Target, a DUF3828 domain-containing protein from Idiomarinaceae: MGHKTSQENQSKMHAALSFYYAIYREGDINKAKSFTTDRLAKLLTHYGSASAIQRYVLNRYFDSVEIEIDPTSFTQYLNRENEQRVTLVFQGTYNGEQVKDRRDIVLVREKEGWLVDQILDPRYRP

Starting design, a 63-residue minibinder: SPISPILMEYIRRQIAKYQIAKQNSPDGKLSKEQREMLREFLENLEDNGVSEDLLEKIRELLQ

The predicted pose of the binder on its target:
């Protein structure tokens, strides 16, 4: 009964994790776009591939990666209504070396689900 | 009712992380900061639709 439509209640965690894993593990920008607002989807379409997004939007590569959501980040920021800023923590490898990174995103609630709307600069934290 | 494989994998890695943190602590316990993070993690899972049954199992694994 809770699965009446394909757009019903996509959670914040699912959207955030699925978006980045579509880019970093699957290399599938069409799947990544399904977790984004139209605004971010236009940006992804402009670059055209997961590798271009990694180079020009994210400026971060991984050969393998595990992603965590900093649980305290859910309450760390003042959010507008229907917005949620969260911090993602990336732990992975590139060219045999350990790579660790942090990146904030802004999720927005549309219709019945949460979507990634913005990828913030890593130095956006005060 | 089924949790996506991505979210389930994430939950399992977080459990392992907190279990390792307990094992590596001098008194076998999470630090005050780690317990605060764990509390927030569980609240966020609940807010993201994780069942009370699974939350209870996670609490049992992490004491």
């Amino acid at each position: 009964m809770g699965h009446k439509t394909s757009q019903e209640n996509q959670s914040k965690m699912h959207a955030a994790l699925s978006f980045y894993y579509a880019i970093y593990r699957e290399g599938d920008i069409n799947k990544a776009k399904s977790f984004t607002t139209d605004r971010l989807a236009k940006l992804l379409t402009h670059y055209g591939s997961a590798s271009a997004i990694q180079r020009y939007v994210l400026n971060r590569y991984f050969d393998s990666v595990e992603i965590e959501i900093d649980p305290t980040s859910f309450t760390q920021y003042l959010n507008r209504e229907n917005e949620q800023r969260v911090t993602l923590v990336f732990q992975g490898t590139y060219n045999g070396e350990q790579v660790k990174d942090r990146r904030d995103i802004v999720l927005v609630r549309e219709k019945e689900g949460w979507l990634v709307d913005q990828i913030l600069d890593p130095r956006y934290r005060p | 009712s089924p949790i996506s494989p991505i979210l389930m994998e994430y939950i399992r890695r977080q459990i392992a992380k907190y279990q390792i943190a307990k094992q590596n602590s001098p008194d076998g316990k999470l630090s005050k900061e780690q317990r605060e993070m764990l509390r927030e993690f569980l609240e966020n899972l609940e807010d993201n639709g994780v069942s009370e049954d699974l939350l209870e199992k996670i609490r049992e694994l992490l004491q």

The site spanned a target helix carrying Met13, Leu17, Tyr21 and Arg25, an acidic strand from Glu66 to Ile69, and a patch from Pro71 to Thr75. Binder helix 1 lay against the helix and strand, while binder helix 2 covered target Met13 and the patch.

Every structure and binding effect described here was computed, not measured. A script chose the mutations and applied them to the current lead, the best design so far. They were carried forward only when the mutant took over the lead.

## Mutant 1

The mutations p.Asn44Ile + p.Asp47Asn both fell in binder helix 2. Asn44 had rested against target Met13 and Phe74 and hydrogen-bonded to the Pro71 backbone, while Asp47 had no consistent partner.

The pair was a predicted gain for binding and became the current lead. In a shifted pose, binder Ile44 contacted target Asn9, Met13, Pro71 and Phe74, and binder Asn47 reached target His3. Isoleucine probably suited these largely nonpolar surroundings, though neither mutation was tested alone.

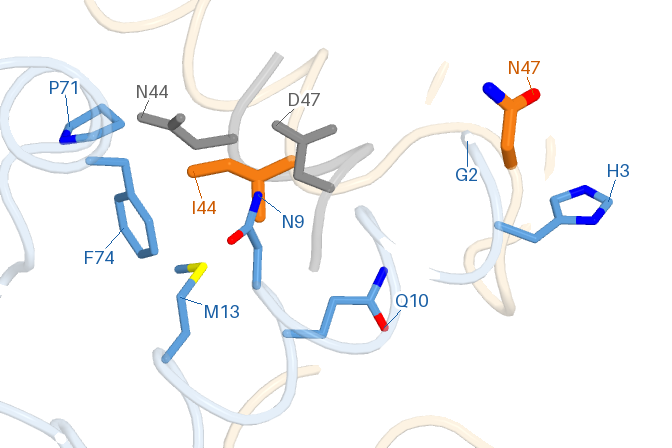
Close-up of p.Asn44Ile + p.Asp47Asn, with old side chains gray, new ones orange, and target residues including His3, Met13, Pro71 and Phe74 blue. In every panel, a dashed line is a polar contact in that particular model; the text counts only contacts that most of the models share.

## Mutant 2

In binder helix 1, p.Leu7Tyr + p.Lys17Leu replaced a leucine touching target Gln10 and Met13 and a lysine salt-bridged to target Glu68.

Once these were introduced, the design became a far weaker binder in the prediction, with no reliable placement on the target. Tyrosine may have been too bulky for the space at position 7, and leucine could not have kept the salt bridge.

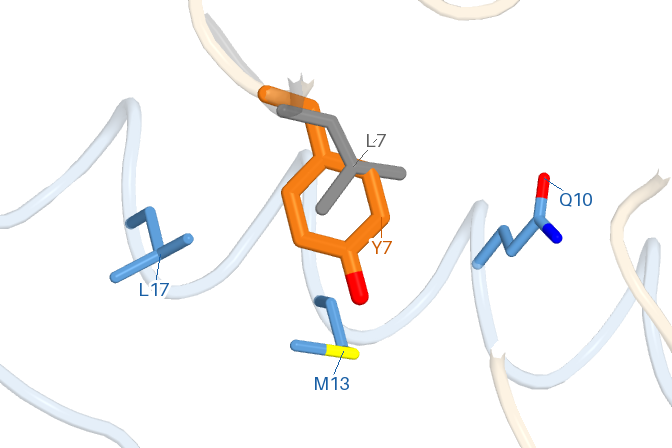
The p.Leu7Tyr mutation laid onto the earlier pose, beside target Gln10, Met13 and Leu17.

## Mutant 3

Next came p.Asn48Leu + p.Val50Thr. Binder Asn48, in helix 2, had touched target Gln7 and bonded through its own backbone to target Gln10, which the binder's loop residue Val50 only grazed.

This variant was predicted to associate far less readily than the current lead. Leu48 lay against target Asn9 and Gln10, Thr50 found no lasting contact, and binder Ile44 and Glu46 lost their backbone hydrogen bonds to target Ser6. The end of helix 2 may have sat less well on this polar surface.

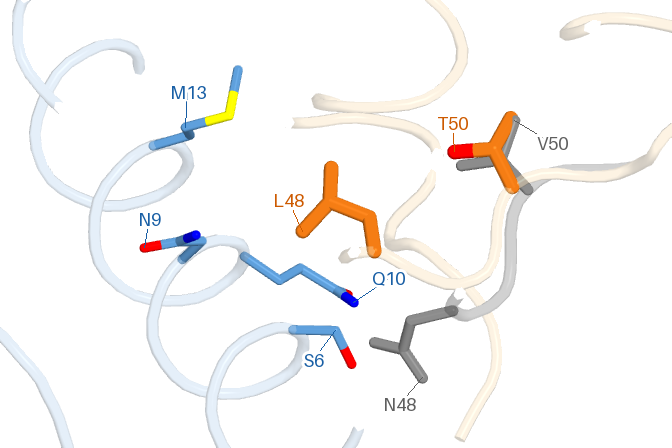
The p.Asn48Leu + p.Val50Thr mutations near target Ser6, Asn9, Gln10 and Met13, with the old binder laid onto the new pose.

## Mutant 4

With p.Leu7Asn + p.Arg13Glu, binder helix 1 changed at the leucine against target Gln10 and Met13 and at an arginine that paired with target Glu66 while lying near target Arg25.

The combination was a large computed loss for binding, and no dependable pose emerged. Asparagine likely gave up nonpolar packing, while glutamate would have put a negative charge beside target Glu66.

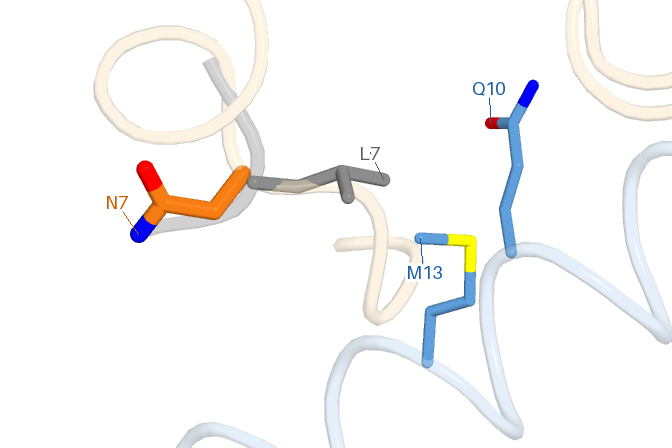
The p.Leu7Asn mutation superimposed on the earlier pose, with target Gln10 and Met13.

## Mutant 5

The pair p.Leu45Phe + p.Glu46Gln altered binder helix 2. Leu45 had brushed target Ser6 and Gln10, and the Glu46 backbone had hydrogen-bonded to that serine.

With both in place, modelled binding was about the same, and the current lead stayed. Phe45 settled against target Gln10 and Met13, but Gln46 had no stable partner and binder Phe41 lost its contact with Met13. The gains and losses may have roughly cancelled.

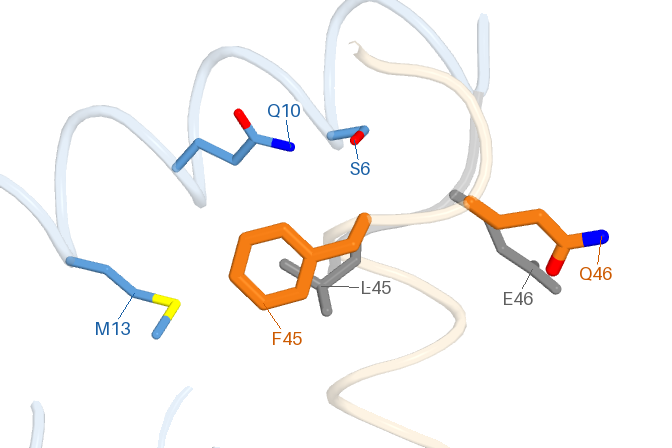
The p.Leu45Phe + p.Glu46Gln mutations beside target Ser6, Gln10 and Met13.

## Mutant 6

Two glutamates left binder helix 2 in p.Glu33Lys + p.Glu40Ile. Glu33 had made no regular contact, whereas Glu40 had leaned on target Pro71 and Thr72.

The variant was predicted to associate far more readily and took over as the current lead. Ile40 kept both contacts and added target Thr75, while Lys33 had no steady partner. Isoleucine plausibly matched the proline ring and threonine methyl groups better than a carboxylate did. Reducing negative charge near an acidic surface could also have helped.

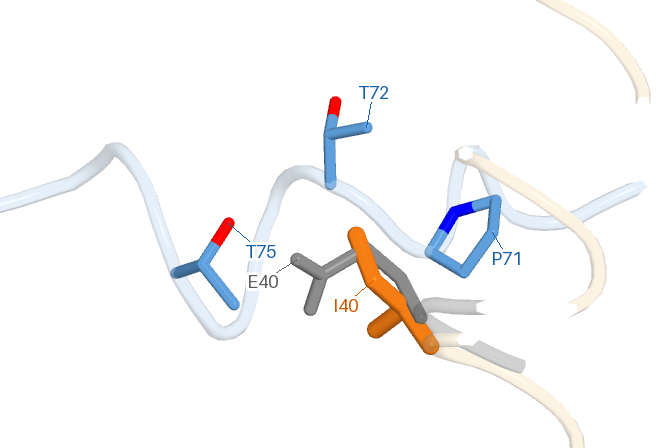
The p.Glu40Ile mutation with target Pro71, Thr72 and Thr75.

## Mutant 7

Each binder helix received one mutation in p.Ile6Gln + p.Asn47Thr. Ile6 had sat against target His14, Ser18 and Tyr21, and Asn47 had hydrogen-bonded with target Met1 and His3.

This was a large predicted loss for binding. Gln6 only skimmed the target. Thr47 turned to target Ser6 and Gln10, while binder Asn48 lost its hold on target Gln7 and Gln10. Either weaker nonpolar packing or the rearranged hydrogen bonds could have been responsible.

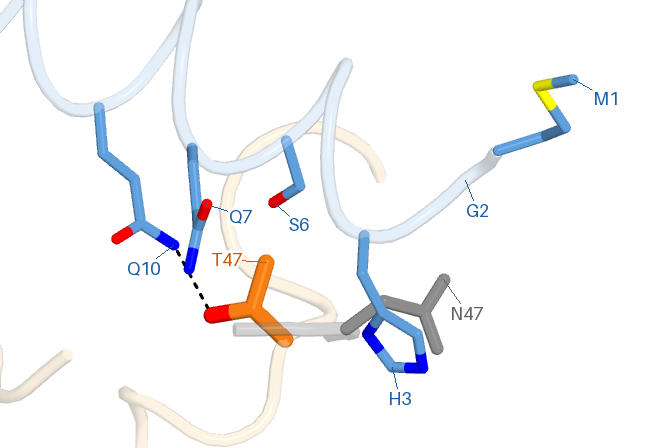
The p.Asn47Thr mutation among target Met1, His3, Ser6, Gln7 and Gln10.

## Mutant 8

The mutations p.Glu43Ser + p.Asn48Ala shortened two side chains on binder helix 2. Glu43 had touched target Met1, while Asn48 had contacted target His3 and Gln7 and hydrogen-bonded to Gln10.

Once they were introduced, the design became a weaker binder in the model. Ala48 kept the backbone bond to target Gln10 but could not supply the side-chain one, a possible cause. The backbone bond to target Ser6 passed from binder Ile44 to Ser43.

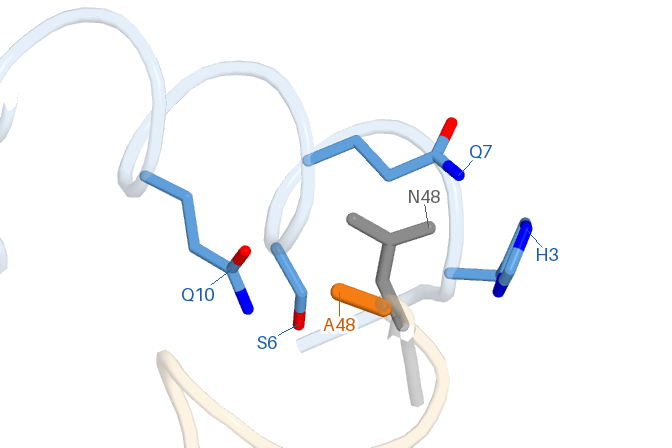
The p.Asn48Ala mutation with target His3, Ser6, Gln7 and Gln10.

## Mutant 9

This mutant carried p.Tyr10Glu + p.Glu43Tyr. Binder Tyr10, in helix 1, had lain across target Met13, Leu17 and Glu68 and hydrogen-bonded to the Ile69 backbone. Binder Glu43 had rested on target Met1.

It was expected to associate far less readily than the current lead and could not be placed with confidence. Glutamate probably removed the ring's packing while repelling target Glu68, although the bulky Tyr43 may have contributed.

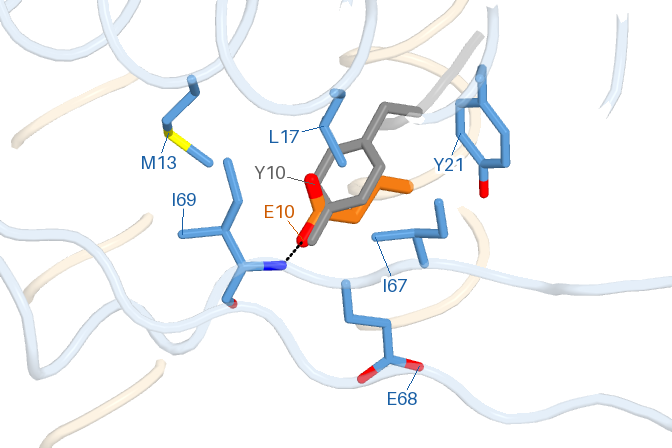
The p.Tyr10Glu mutation near target Met13, Leu17, Tyr21, Glu68 and Ile69.

## Mutant 10

In p.Tyr10Arg + p.Asn48Gln, the binder tyrosine spanning the target's helix and strand became basic, and the asparagine bonded to target Gln10 grew by one carbon.

The result was a large modelled loss for binding. The binder adopted a different pose, with Arg10 salt-bridged to target Asp70 but close to target Arg102 and Arg123, and Gln48 making only glancing contacts. Together with mutant 9, this suggested that a charge of either sign was a poor substitute for the tyrosine.

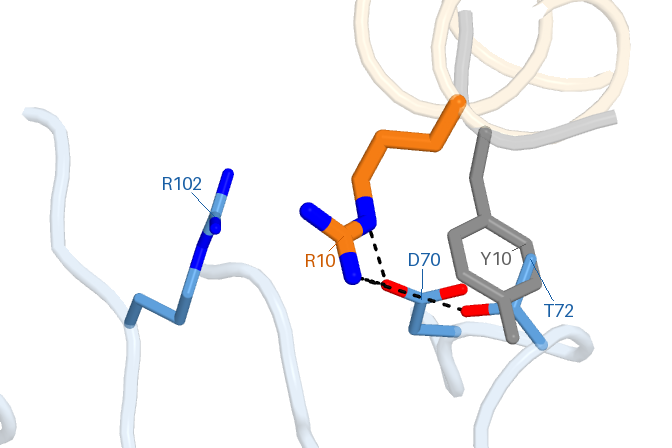
The p.Tyr10Arg mutation with target Asp70, Thr72 and Arg102, the old binder overlaid on the new pose.

## Mutant 11

The pair p.Gln14Arg + p.Glu43Ala changed a binder helix 1 glutamine that scarcely reached target Glu68 and the helix 2 glutamate against target Met1.

With these introduced, the design became a tighter predicted binder and the current lead. The pose shifted, and Arg14 formed a salt bridge with target Glu68 as binder Lys17 lost its own. The Ala43 backbone bonded to target Ser6, and the backbones of binder Ser1 and Pro2 bonded to target Gln10. Both mutations raised the binder's net charge, which likely complemented the acidic strand.

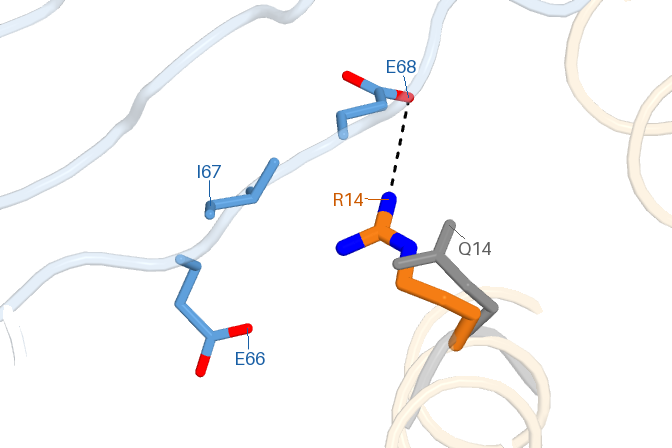
The p.Gln14Arg mutation beside target Glu66, Ile67 and Glu68.

## Mutant 12

Binder helix 2 then received p.Gln34Arg + p.Glu36Met + p.Phe41Leu. Gln34 had lacked a consistent partner, Glu36 had touched target Pro71, and Phe41 had touched target Met13.

The variant was computed to associate more readily and became the current lead. Met36 spread over target Pro71, Thr72 and Thr75, Leu41 stayed on Met13, and Arg34 remained unengaged. Salt bridges also appeared from binder Glu9 to target Arg25 and from binder Arg14 to target Glu66. More nonpolar cover for the proline patch was a plausible reason, but the three effects could not be separated.

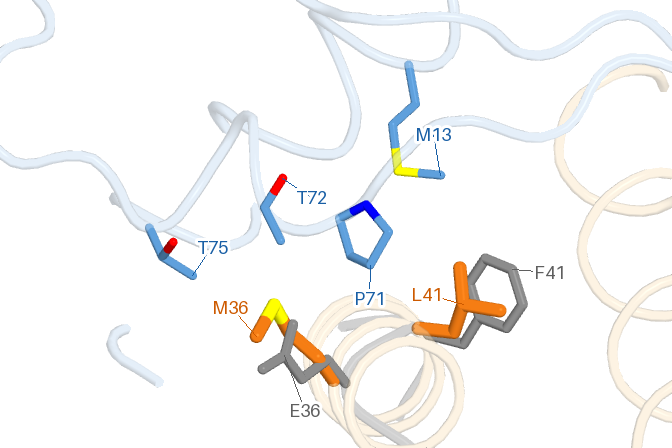
The p.Glu36Met + p.Phe41Leu mutations with target Met13, Pro71, Thr72 and Thr75.

## Mutant 13

The mutations p.Ile3Arg + p.Ala43Ile replaced a binder loop residue that grazed target Gln10 and the alanine resting on target Met1.

They were a large predicted loss for binding. Ile43 still touched Met1, and Arg3 found no lasting partner. Binder Ser1 and Pro2 lost their bonds to target Gln10, and binder Glu9 its bridge to target Arg25. Arginine may have unsettled the binder's N-terminal loop, or added bulk at position 43 may have nudged the interface.

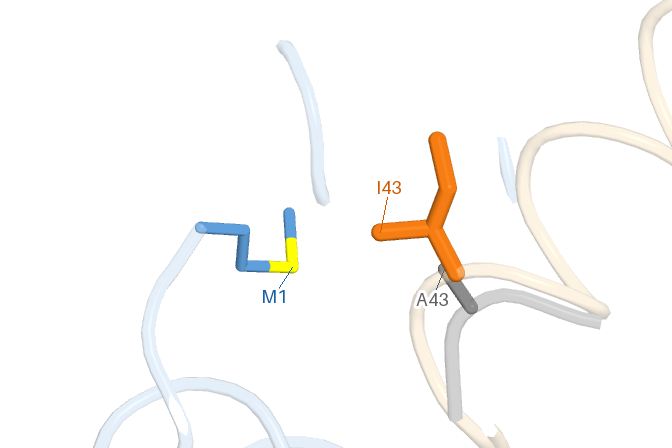
The p.Ala43Ile mutation next to target Met1, with the old binder laid onto the new pose.

## Mutant 14

Only the binder's N-terminal loop changed in p.Pro2Val + p.Ile3Arg. The Pro2 backbone had bonded to target Gln10, which Ile3 touched lightly.

Once both were in, the design became a much weaker binder in the prediction. Neither new residue engaged the target steadily, and binder Ser1 and Glu9 again lost their partners. The repeat cast suspicion on the shared Arg3, though losing proline's rigidity could also have loosened the loop.

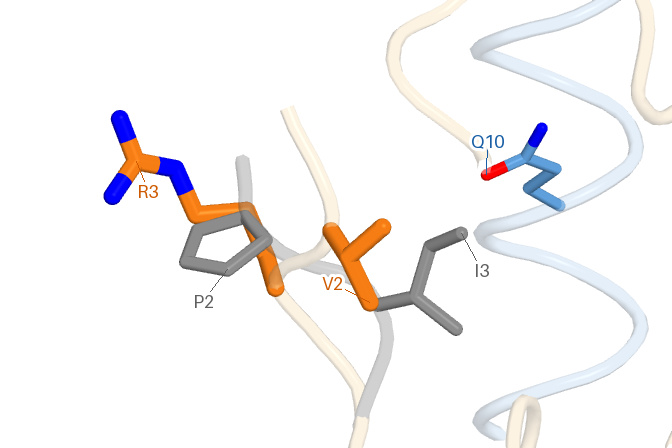
The p.Pro2Val + p.Ile3Arg mutations with target Gln10.

## Mutant 15

In binder helix 2, p.Leu41Arg + p.Ile44Phe replaced aliphatic residues lying against target Met13 and Gln10, respectively.

This variant was predicted to associate far less readily than the current lead, and its pose was uncertain. A charge beside target Met13, a large ring in a confined space, or both could have disrupted packing.

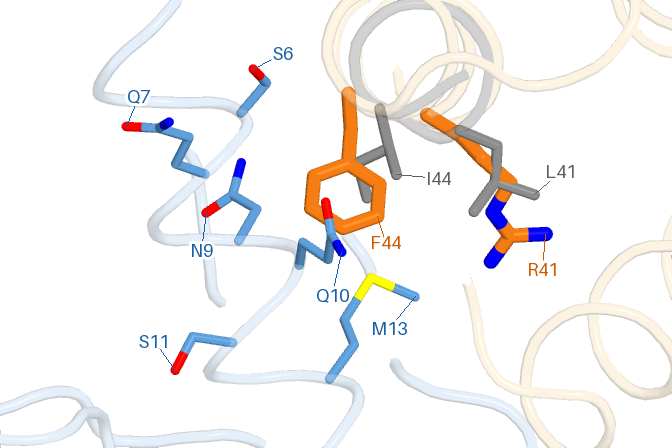
The p.Leu41Arg + p.Ile44Phe mutations laid onto the earlier pose, near target Ser6, Asn9, Gln10 and Met13.

## Mutant 16

Next was p.Ile3Val + p.Met36Ile + p.Leu41Tyr. Binder Ile3 had brushed target Gln10, Met36 had covered target Pro71, Thr72 and Thr75, and Leu41 had met target Met13.

The set was a computed loss for binding. Val3 and Tyr41 kept their predecessors' contacts, but Ile36 reached only Thr75. Binder Glu9 and Arg14 lost their bridges to target Arg25 and Glu66, respectively. The shorter, branched isoleucine probably lacked methionine's reach, though its effect was not isolated.

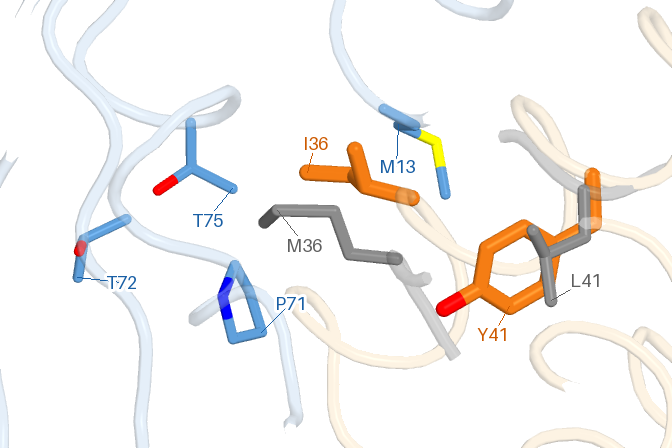
The p.Met36Ile + p.Leu41Tyr mutations beside target Met13, Pro71, Thr72 and Thr75.

## Mutant 17

The set p.Pro2Ala + p.Glu9His + p.Leu41Phe changed the binder proline bonded to target Gln10, the glutamate paired with target Arg25, and the leucine on target Met13.

With these introduced, the design became a far weaker modelled binder. Ala2 and His9 had no stable contacts, and Phe41 only grazed target Met13 and Pro71. Since earlier leads had tolerated Phe41, the lost salt bridge and loop hydrogen bonds seemed the likelier causes.

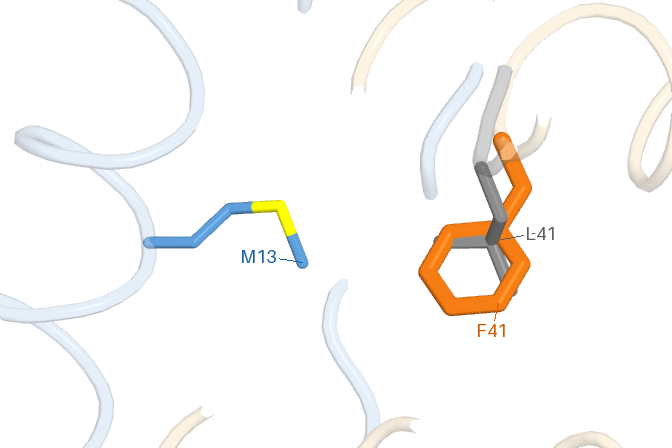
The p.Leu41Phe mutation near target Met13, the old binder overlaid on the new pose.

## The resulting design

Mutant 12 was the overall best, combining its own mutations with those of mutants 1, 6 and 11. It was predicted to bind far better than the starting design, with a confidently modelled interface.

Its sequence: SPISPILMEYIRRRIAKYQIAKQNSPDGKLSKKRRMMLRILLAILENNGVSEDLLEKIRELLQ

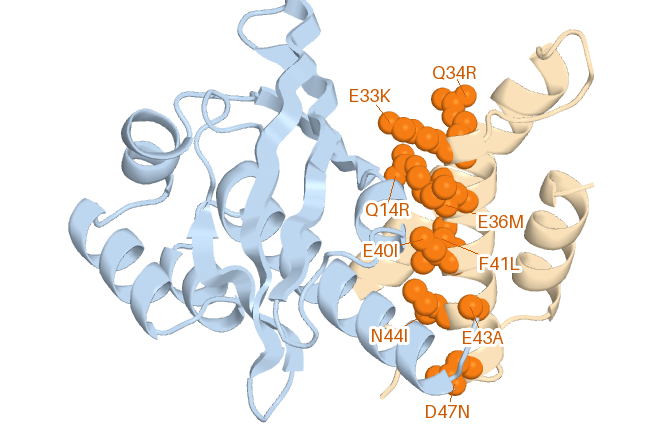
The whole final complex, with the target pale blue, the binder pale orange, and side chains that differ from the start as orange spheres.

## What the predictions favored

Mutations always came in groups, so preferences at single positions remained inferences. At the centre, the predictions favored nonpolar cover for target Met13 from binder Leu7, Tyr10, Met37 and Leu41, with Tyr10 also bonding to the target's Ile69 backbone. Binder Ile6 and Ile44 flanked this core. Over the target's Pro71 to Thr75 patch, binder Met36 and Ile40 were preferred to glutamates.

Around the edge, they favored matched charges: binder Arg13 and Arg14 at the acidic strand, Glu9 at target Arg25, and Lys33, which paired with target Asp70 in the final model. Binder Asn47, Asn48 and the Ser1 and Pro2 backbones supplied hydrogen bonds to target His3 or Gln10, and a small Ala43 sat against target Met1.

The changes to avoid, on these predictions, were a charge at binder position 10 or 41, a polar amide at 6 or 7, an acid at 13, arginine at 3, bulky replacements at 7, 43 or 44, and the loss of Pro2, Glu9 or Asn48.